# Reading a nanobody interface with an Aureispira lipoprotein

A histidine sits in a helical stretch of the target, among hydrophobic side chains, offering both a ring to pack against and nitrogens for hydrogen bonds. The target is a lipoprotein from an unclassified Aureispira, possibly just one domain of it, and the binder is a nanobody (VHH).

Target sequence: MFKSIKTRKRFLIGILSLFTIISCTNTNSDSKPCKYKPPVAIFEGIDRFSNHSFEVTGQDAVERVFIPKMNMTIELYQSGCDFLQQEYRILLEEAYPLNTPAEVCALHISNIFLILAGEAPEKLGLFQQWAAAIQAAAKSFKYNEKILLKGTAIHAQIDKTHQTESAMLSIIFSQ

Starting nanobody: QVQLQESGGGLVQAGGSLRLSCAASGNIFRIYNMGWYRQAPGKEREFVAAIFEIGRTSYADSVKGRFTISRDNAKNTVYLQMNSLKPEDTAVYYCASQFVGYWGQGTQVTVSS

This is the structural model for those sequences.
Amino acid sequence: MFKSIKTRKRFLIGILSLFTIISCTNTNSDSKPCKYKPPVAIFEGIDRFSNHSFEVTGQDAVERVFIPKMNMTIELYQSGCDFLQQEYRILLEEAYPLNTPAEVCALHISNIFLILAGEAPEKLGLFQQWAAAIQAAAKSFKYNEKILLKGTAIHAQIDKTHQTESAMLSIIFSQ
Amino acid sequence: QVQLQESGGGLVQAGGSLRLSCAASGNIFRIYNMGWYRQAPGKEREFVAAIFEIGRTSYADSVKGRFTISRDNAKNTVYLQMNSLKPEDTAVYYCASQFVGYWGQGTQVTVSS
């Protein structure tokens, strides 16, 4: 009793094609299309988080979210026309002293990413892998210098905060 | 809410030793990243040492080889063993939790020459 399996496969393929076509629309004022798709929100729809906003301008985006459990705001800057970049800006209550080693900041960011993955594993589970990669590379970080995360094609850079009043951690991921 | 209490400061001769303790209190907190910072009169607060959940440690270059940070997770307590003390180590020493930015009240360390 063999049934119409071929008919169901064709139906599923058609649905997937519709979603792909929607994500490929790219109208810009420049003469050349971008290599990559526009950024998408990654913190959207997480009930434990608040004050979520996401603004796209062309191939750039700024996403903001507040995490009440940590009393913490995260800003995510994404750019992705010809190369991909994500900058996480994590707003702290107090700035680090200026002589704080980059390793200490890296491990703090790694702990924050582990907490994010735990708070919303369905949407943020990937932060567990980022946390592990940062932790493994922690001693290699120097402020304002790119390092290659082992086993990936991704570079990471921790930007130094210049001001004691500017309580911020910054990590940049790029391909 | 985490509360931090330093103890063990005092007056010591150059070349001597002190052990600082930091008792952390909190309802549900695990102490992932604990550190020691110091501030000498007229100077900015500076990093001294940090300890992480898995026992990894980091030290300022000026104290490496002389100071040892450790933790007792059962007591929620972090220690700073300070050996071969120099007059330049004179400062108020602060325990800190880097996860939530809490500081203790500080303990004075004075190293006489």
């Amino acid at each position: 009793m063999f049934k119409s399996i071929k008919t169901r496969k064709r139906f599923l393929i058609g649905i997937l094609s519709l979603f792909t076509i929607i994500s490929c629309t790219n109208t810009n004022s420049d003469s050349k299309p971008c290599k990559y798709k526009p950024p998408v929100a990654i913190f959207e729809g997480i009930d434990r988080f608040s004050n979520h906003s996401f603004e796209v301008t062309g191939q750039d985006a700024v996403e903001r979210v507040f995490i009440p459990k940590m009393n913490m705001t995260i800003e995510l800057y994404q750019s992705g026309c010809d190369f991909l970049q994500q900058e996480y800006r994590i707003l702290l209550e107090e700035a680090y002293p200026l002589n704080t080693p980059a390793e200490v900041c890296a491990l703090h960011i790694s702990n924050i990413f582990l907490i994010l993955a735990g708070e919303a594993p369905e949407k943020l589970g990937l932060f567990q892998q980022w946390a592990a990669a940062i932790q493994a590379a922690a001693k290699s970080f120097k402020y304002n210098e790119k390092i290659l995360l082992k086993g990936t094609a991704i570079h990471a850079q921790i930007d130094k905060t210049h001001q004691t009043e500017s309580a911020m951690l910054s990590i940049i991921f790029s391909q | 809410q985490v509360q931090l209490q330093e103890s063990g400061g005092g007056l010591v001769q150059a070349g001597g030793s002190l052990r600082l303790s930091c008792a952390a209190s909190g309802n549900i907190f695990r102490i992932y990243n604990m550190g020691w910072y110091r501030q000498a009169p007229g100077k900015e607060r500076e990093f001294v040492a940090a300890i992480f959940e898995i026992g990894r440690t980091s030290y300022a270059d000026s104290v490496k080889g002389r100071f040892t940070i450790s933790r007792d997770n059962a007591k929620n307590t972090v220690y700073l063993q300070m050996n071969s003390l120099k007059p330049e180590d004179t400062a108020v020493y602060y325990c800190a939790s880097q996860f939530v930015g809490y500081w203790g009240q500080g303990t004075q360390v004075t190293v006489s020459s």

Every structure and every change in binding described here is computed, not measured. Residues are numbered sequentially along each chain, not by an antibody scheme.

The histidine is target H108, which the starting binder meets with Q98 of CDR3. Nearby, binder F52 lies against target V104 and L107, and binder N33 hydrogen bonds to target N111. Each variant is made from the current lead, the best design so far, and compared with it.

## 1. I54N

Where does the I54N variant land relative to the starting design?

Prediction: Above it. In CDR2, binder I54 has no lasting contact with the target, while N54 just grazes target Q135. A polar amide may suit this edge of the site better than an exposed hydrocarbon, though so light a touch explains little. This variant becomes the current lead.

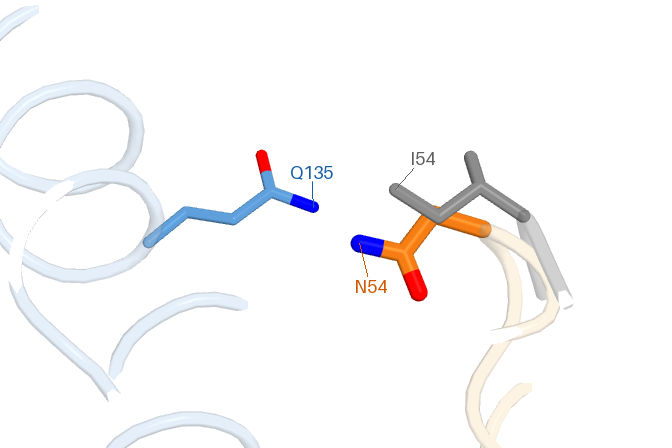
I54N near target Q135, with the old side chain in gray, the new one in orange and target residues in blue. In every panel, a dashed line is a polar contact in that particular model; the text follows the consensus of the predictions, so the two can differ.

## 2. R30S

Is binding to the target preserved, improved, or reduced following R30S?

Prediction: Reduced. Neither arginine nor serine at this CDR1 position holds a steady contact with the target, so the contacts do not account for the drop. The current lead keeps R30.

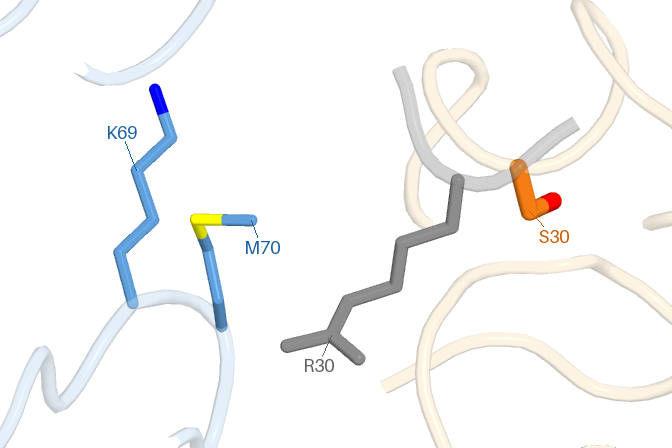
R30S with target K69 and M70.

## 3. S58V

Where does the S58V variant stand against the current lead in binding the target?

Prediction: Ahead of it. In the current lead, S58 of CDR2 only brushes target P101, E103 and V104, whereas valine packs against them. Its branched, nonpolar side chain probably fills this patch better, even though binder F99 loses its contact with target H108. V58 is carried forward.

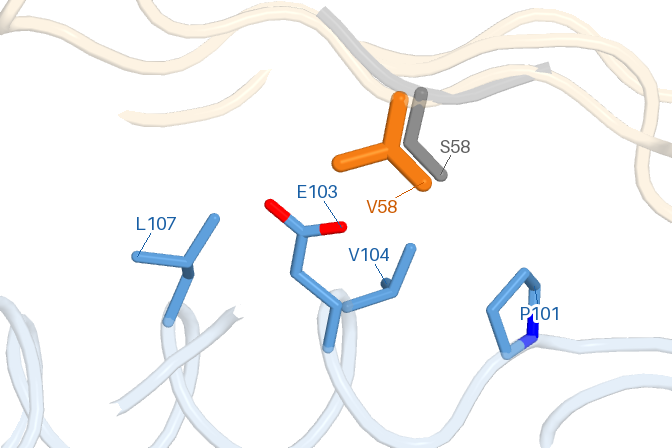
S58V with target P101, E103, V104 and L107.

## 4. E53M and Q98L

What is the effect of E53M together with Q98L on binding?

Prediction: Positive. Position 53 in CDR2 has no steady contact before or after. In CDR3, Q98 gives up hydrogen bonds to target Y96 and H108, and L98 only skims V104 and H108.

The surroundings rearrange. Binder N33 gains a hydrogen bond to target H108, binder Y37 to target T100, and binder R45 a backbone hydrogen bond with target N99. Losses include the salt bridge from R45 to target E94 and the packing of binder F99 on target I115. Neither replacement can be credited alone, and both enter the current lead.

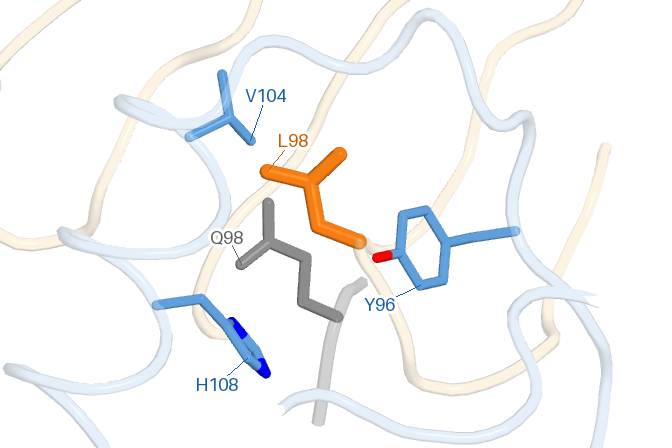
Q98L with target Y96, V104 and H108.

## 5. F52L

Relative to the current lead, is the F52L variant a tighter or a looser binder?

Prediction: Much looser. F52 of CDR2 rests on target V104, L107 and H108, and with leucine the complex has no reliable modelled arrangement. Hydrophobicity alone seems insufficient here, and the broad, flat ring may be what matters. F52 stays.

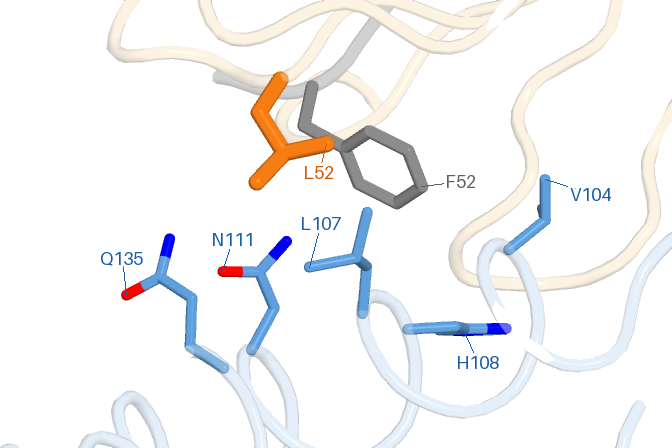
F52L with target V104, L107, H108, N111 and Q135.

## 6. F29Y

Where does the F29Y variant land relative to the current lead?

Prediction: About on par. F29 in CDR1 has no steady contact, while tyrosine hydrogen bonds to target K69 and packs against K69, M70 and I115. Binder N27 and M53 also gain contacts, but binder F47, A50 and F99 lose packing on target T100, V104 and L92, respectively. The gains and losses may cancel, and the current lead retains F29.

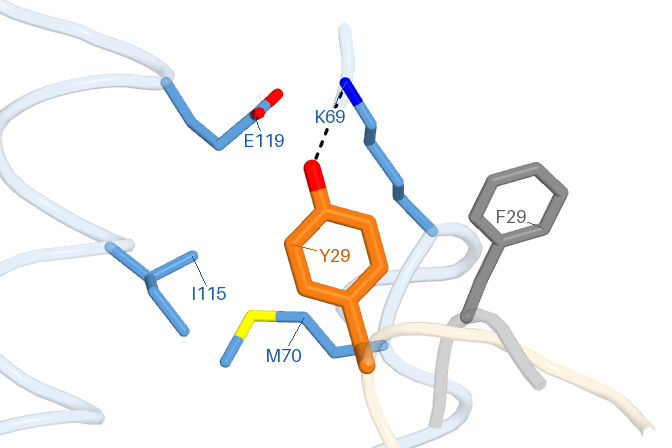
F29Y with target K69, M70, I115 and E119, the old binder laid onto the new pose.

## 7. I28P

Is binding preserved, improved, or reduced following I28P?

Prediction: Improved. Neither residue at this CDR1 position makes a steady contact, but its neighbours gain some. Binder N27 hydrogen bonds to the backbone of target K69, and binder F29 settles against target M70 and I115. Proline restricts the backbone, so it plausibly holds the loop in a shape that fits this surface. P28 joins the current lead.

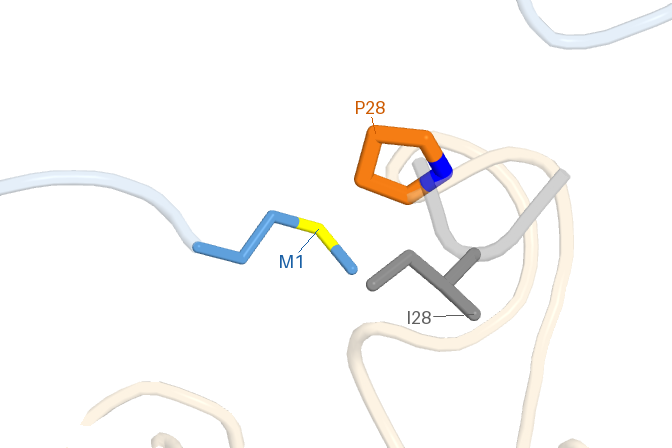
I28P with target M1, the old binder laid onto the new pose.

## 8. P28A

How does the P28A variant stand against the current lead?

Prediction: Far behind it. Alanine, like proline, has no lasting contact of its own. Yet binder F29 loses its packing on target M70 and E119, and binder R30 comes away from M70. Since isoleucine and alanine both fare worse, proline's constraint on the loop is the likely advantage. P28 is kept.

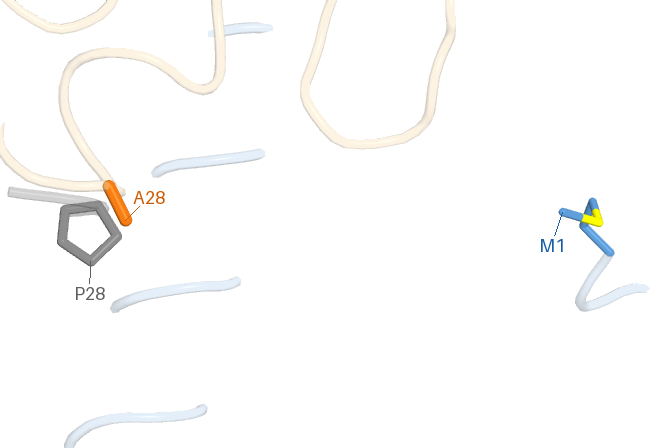
P28A with target M1.

## 9. Y32A and F52Y

In a word or two, what do Y32A and F52Y together do to binding?

Prediction: Strongly negative. Y32 of CDR1 spans target M70, H108, N111 and I115, and alanine keeps none of that. Y52 still lies on target L107 and H108, but hydrogen bonds to the backbone of V104 instead of packing on it. Binder F29, R30 and A50 also lose packing, while CDR3 gains contacts with target E93 and Y96.

Removing the ring at 32 looks costly, but this pair cannot separate the two effects. Neither replacement is kept.

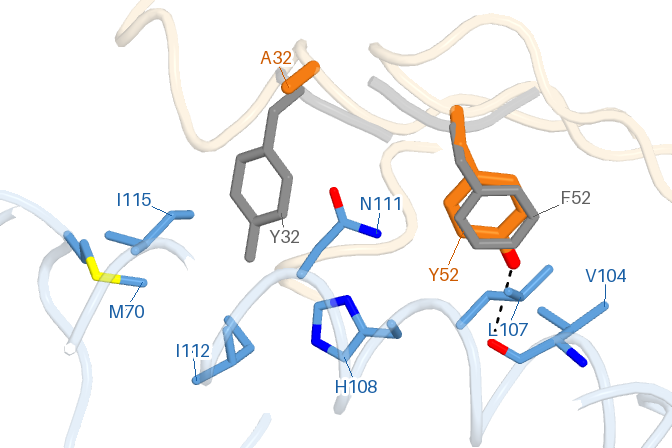
Y32A and F52Y with target M70, V104, L107, H108, N111, I112 and I115.

## 10. F29H

Is the F29H variant a tighter or a looser binder than the current lead?

Prediction: Far looser. Binder F29 now packs on target K69, M70, I115 and E119, whereas histidine holds only K69. Binder R30 loses its hydrogen bond to the M70 backbone, and binder Y32 slips off M70 and H108, despite new contacts from CDR3. A smaller, more polar ring probably covers the methionine and isoleucine poorly. F29 remains.

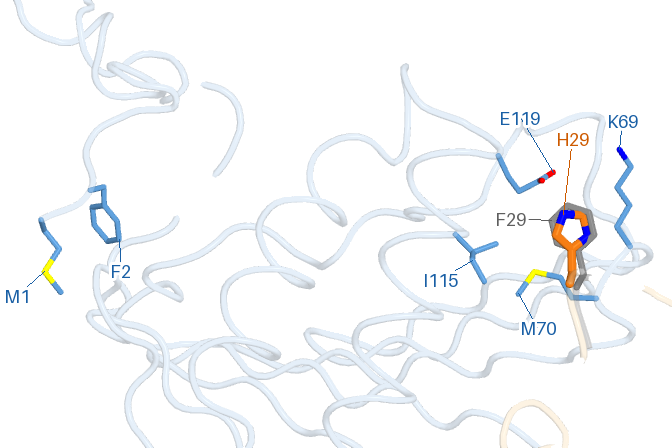
F29H with nearby target residues, including K69, M70, I115 and E119.

## 11. R30L

Where does R30L place the variant relative to the current lead?

Prediction: Far below it. Binder R30 now packs on target M70, hydrogen bonds to its backbone and forms a salt bridge with target E93. Leucine does none of this, and binder N27, F29 and Y32 lose contacts too. Arginine's reach and charge appear to help secure CDR1, although serine also did worse before these contacts formed. R30 is retained.

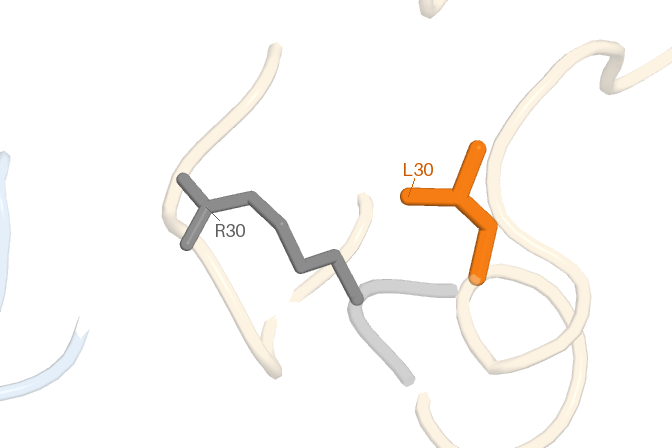
R30L, with the old binder laid onto the new pose and no target residue close enough to be drawn.

## 12. F52D

Does F52D preserve, improve, or reduce binding?

Prediction: It sharply reduces it. Of the phenylalanine's partners, target V104, L107 and H108, aspartate keeps only L107. The binder shifts on the target, and its N27 and F29 lose hold of target K69. A short, charged side chain is probably a poor match for this largely nonpolar patch. The current lead is unchanged.

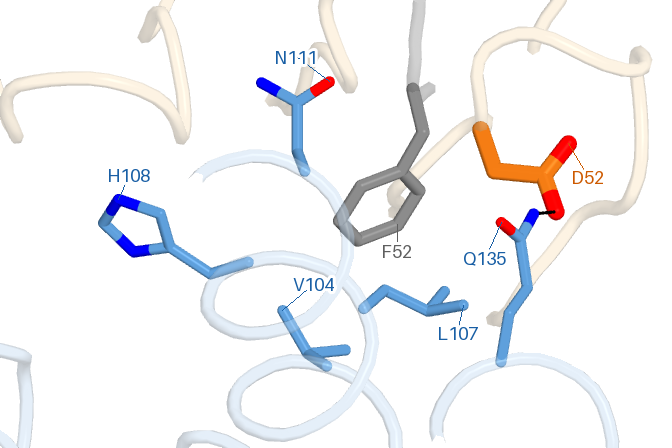
F52D with target V104, L107, H108, N111 and Q135.

## 13. F29W and N33H

Where does the variant with F29W and N33H stand against the current lead?

Prediction: Far behind it. Tryptophan at 29 keeps target K69 and I115 but misses M70 and E119. N33, also in CDR1, packs on and hydrogen bonds to target H108 and N111, while histidine only packs on N111. Binder R30 and Y32 leave target M70 as binder F99 reaches it. Either larger side chain could be unsettling the loop, and both are discarded.

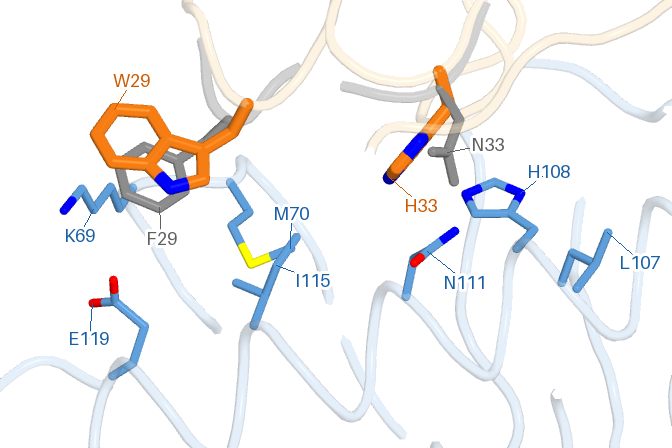
F29W and N33H with target K69, M70, L107, H108, N111, I115 and E119.

## 14. F29W

What is the effect on binding of F29W by itself?

Prediction: Strongly negative. This time tryptophan packs on target K69 and M70 but loses I115 and E119. Binder N27 and R30 lose their hydrogen bonds to the target backbone. The double ring seems too bulky to sit as phenylalanine does.

F29W is thus enough for a large predicted loss, which leaves the effect of N33H unresolved. F29 stays in the current lead.

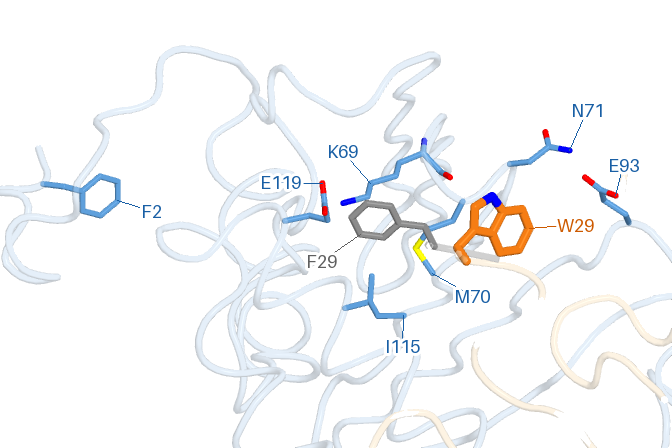
F29W with nearby target residues, including K69, M70, I115 and E119.

## 15. N33Y

Compared with the current lead, is the N33Y variant tighter or looser?

Prediction: Much looser. Tyrosine packs on target V104 and H108 but gives up the asparagine's hydrogen bonds to H108 and N111. Binder F29 loses target E119, and binder R30 loses target M70. A compact amide likely suits these polar partners better than a bulky ring does. N33 is kept.

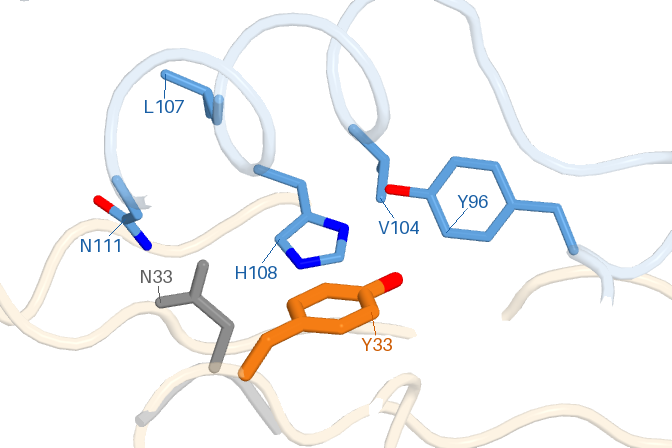
N33Y with target Y96, V104, L107, H108 and N111.

## 16. R56K and F99S

Where does the variant with R56K and F99S land relative to the current lead?

Prediction: Far below it. R56 of CDR2 forms a salt bridge with target E103, hydrogen bonds to the Q135 backbone and packs on L107. Lysine keeps the charge but only the L107 contact. F99 of CDR3 nestles among target L92, Y96, T100, V104, C105, H108 and L169, whereas serine merely grazes M72, L92 and H108.

Both the lost polar bonds and the vacated pocket could contribute, in unknown proportions. Neither replacement is carried forward.

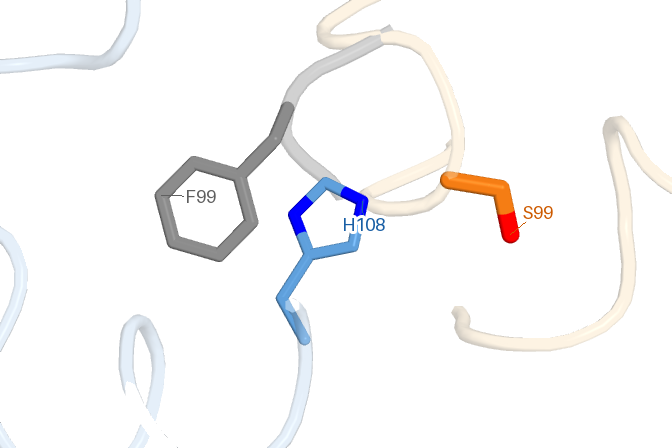
F99S with target H108, the old binder laid onto the new pose.

## 17. F52A

Is binding preserved, improved, or reduced following F52A?

Prediction: Greatly reduced. Alanine has no steady contact where phenylalanine covers target V104, L107 and H108. Binder L98 and F99 pick up contacts, but binder F29 and R30 loosen from target M70. The ring at 52 may therefore help position the whole nanobody, and it stays.

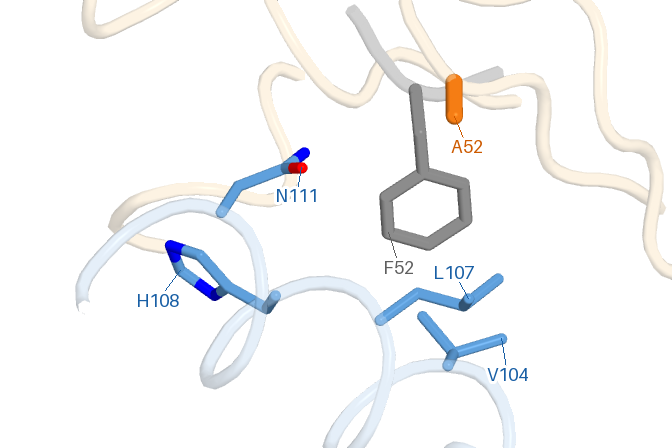
F52A with target V104, L107, H108 and N111.

## 18. F52Y

How does the variant with F52Y alone stand against the current lead?

Prediction: Far behind it. Phenylalanine's packing on target V104, L107 and H108 gives way to a complex with no dependable modelled pose. Even an added hydroxyl is poorly tolerated, perhaps because it is hard to accommodate against this patch. The earlier loss with Y32A and F52Y therefore cannot simply be blamed on Y32A. F52 is retained.

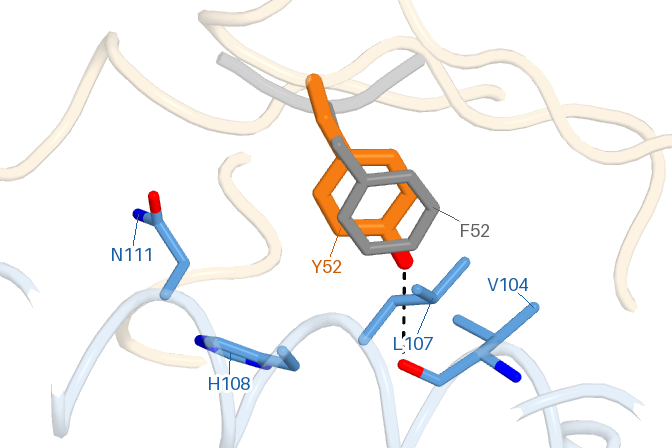
F52Y with target V104, L107, H108 and N111.

## The best design and what the target wants

The best design overall is variant 7, which carries I28P, E53M, I54N, S58V and Q98L. It is predicted to bind far better than the start, and its interface is modelled with confidence.

Final nanobody: QVQLQESGGGLVQAGGSLRLSCAASGNPFRIYNMGWYRQAPGKEREFVAAIFMNGRTVYADSVKGRFTISRDNAKNTVYLQMNSLKPEDTAVYYCASLFVGYWGQGTQVTVSS

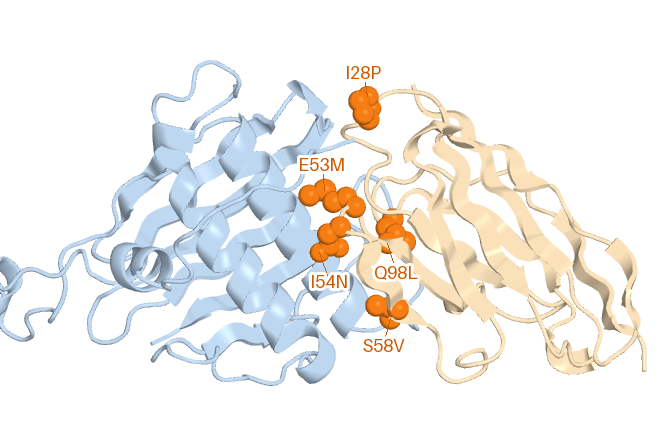
The whole final complex, with the target in pale blue, the binder in pale orange and the side chains that differ from the start as orange spheres.

At the helical surface around target V104, L107, H108 and N111, the predictions favor phenylalanine at binder position 52 and a small hydrogen-bonding amide at 33. Beside them, they favor valine over serine at 58 and asparagine over isoleucine at 54.

Toward target K69, M70 and I115, they favor proline at binder position 28, apparently to shape CDR1, a phenyl ring at 29 and arginine at 30, within reach of target E93. Tyrosine at 29 came out level, but was tried only before the proline was in place.

Binder Y32, M53, R56 and F99 also carry the modelled interface, with M53 finally resting on target N111, L114 and I115. They suggest aromatics at 32 and 99, a hydrophobic chain at 53 and arginine at 56, though each was changed only as part of a pair. Framework Y37, R45, F47 and W103 add contacts along the target loop from E94 to P101.

The predictions argue against leucine, aspartate, alanine or tyrosine at binder position 52, histidine or tryptophan at 29, serine or leucine at 30, tyrosine at 33, and giving up the proline at 28.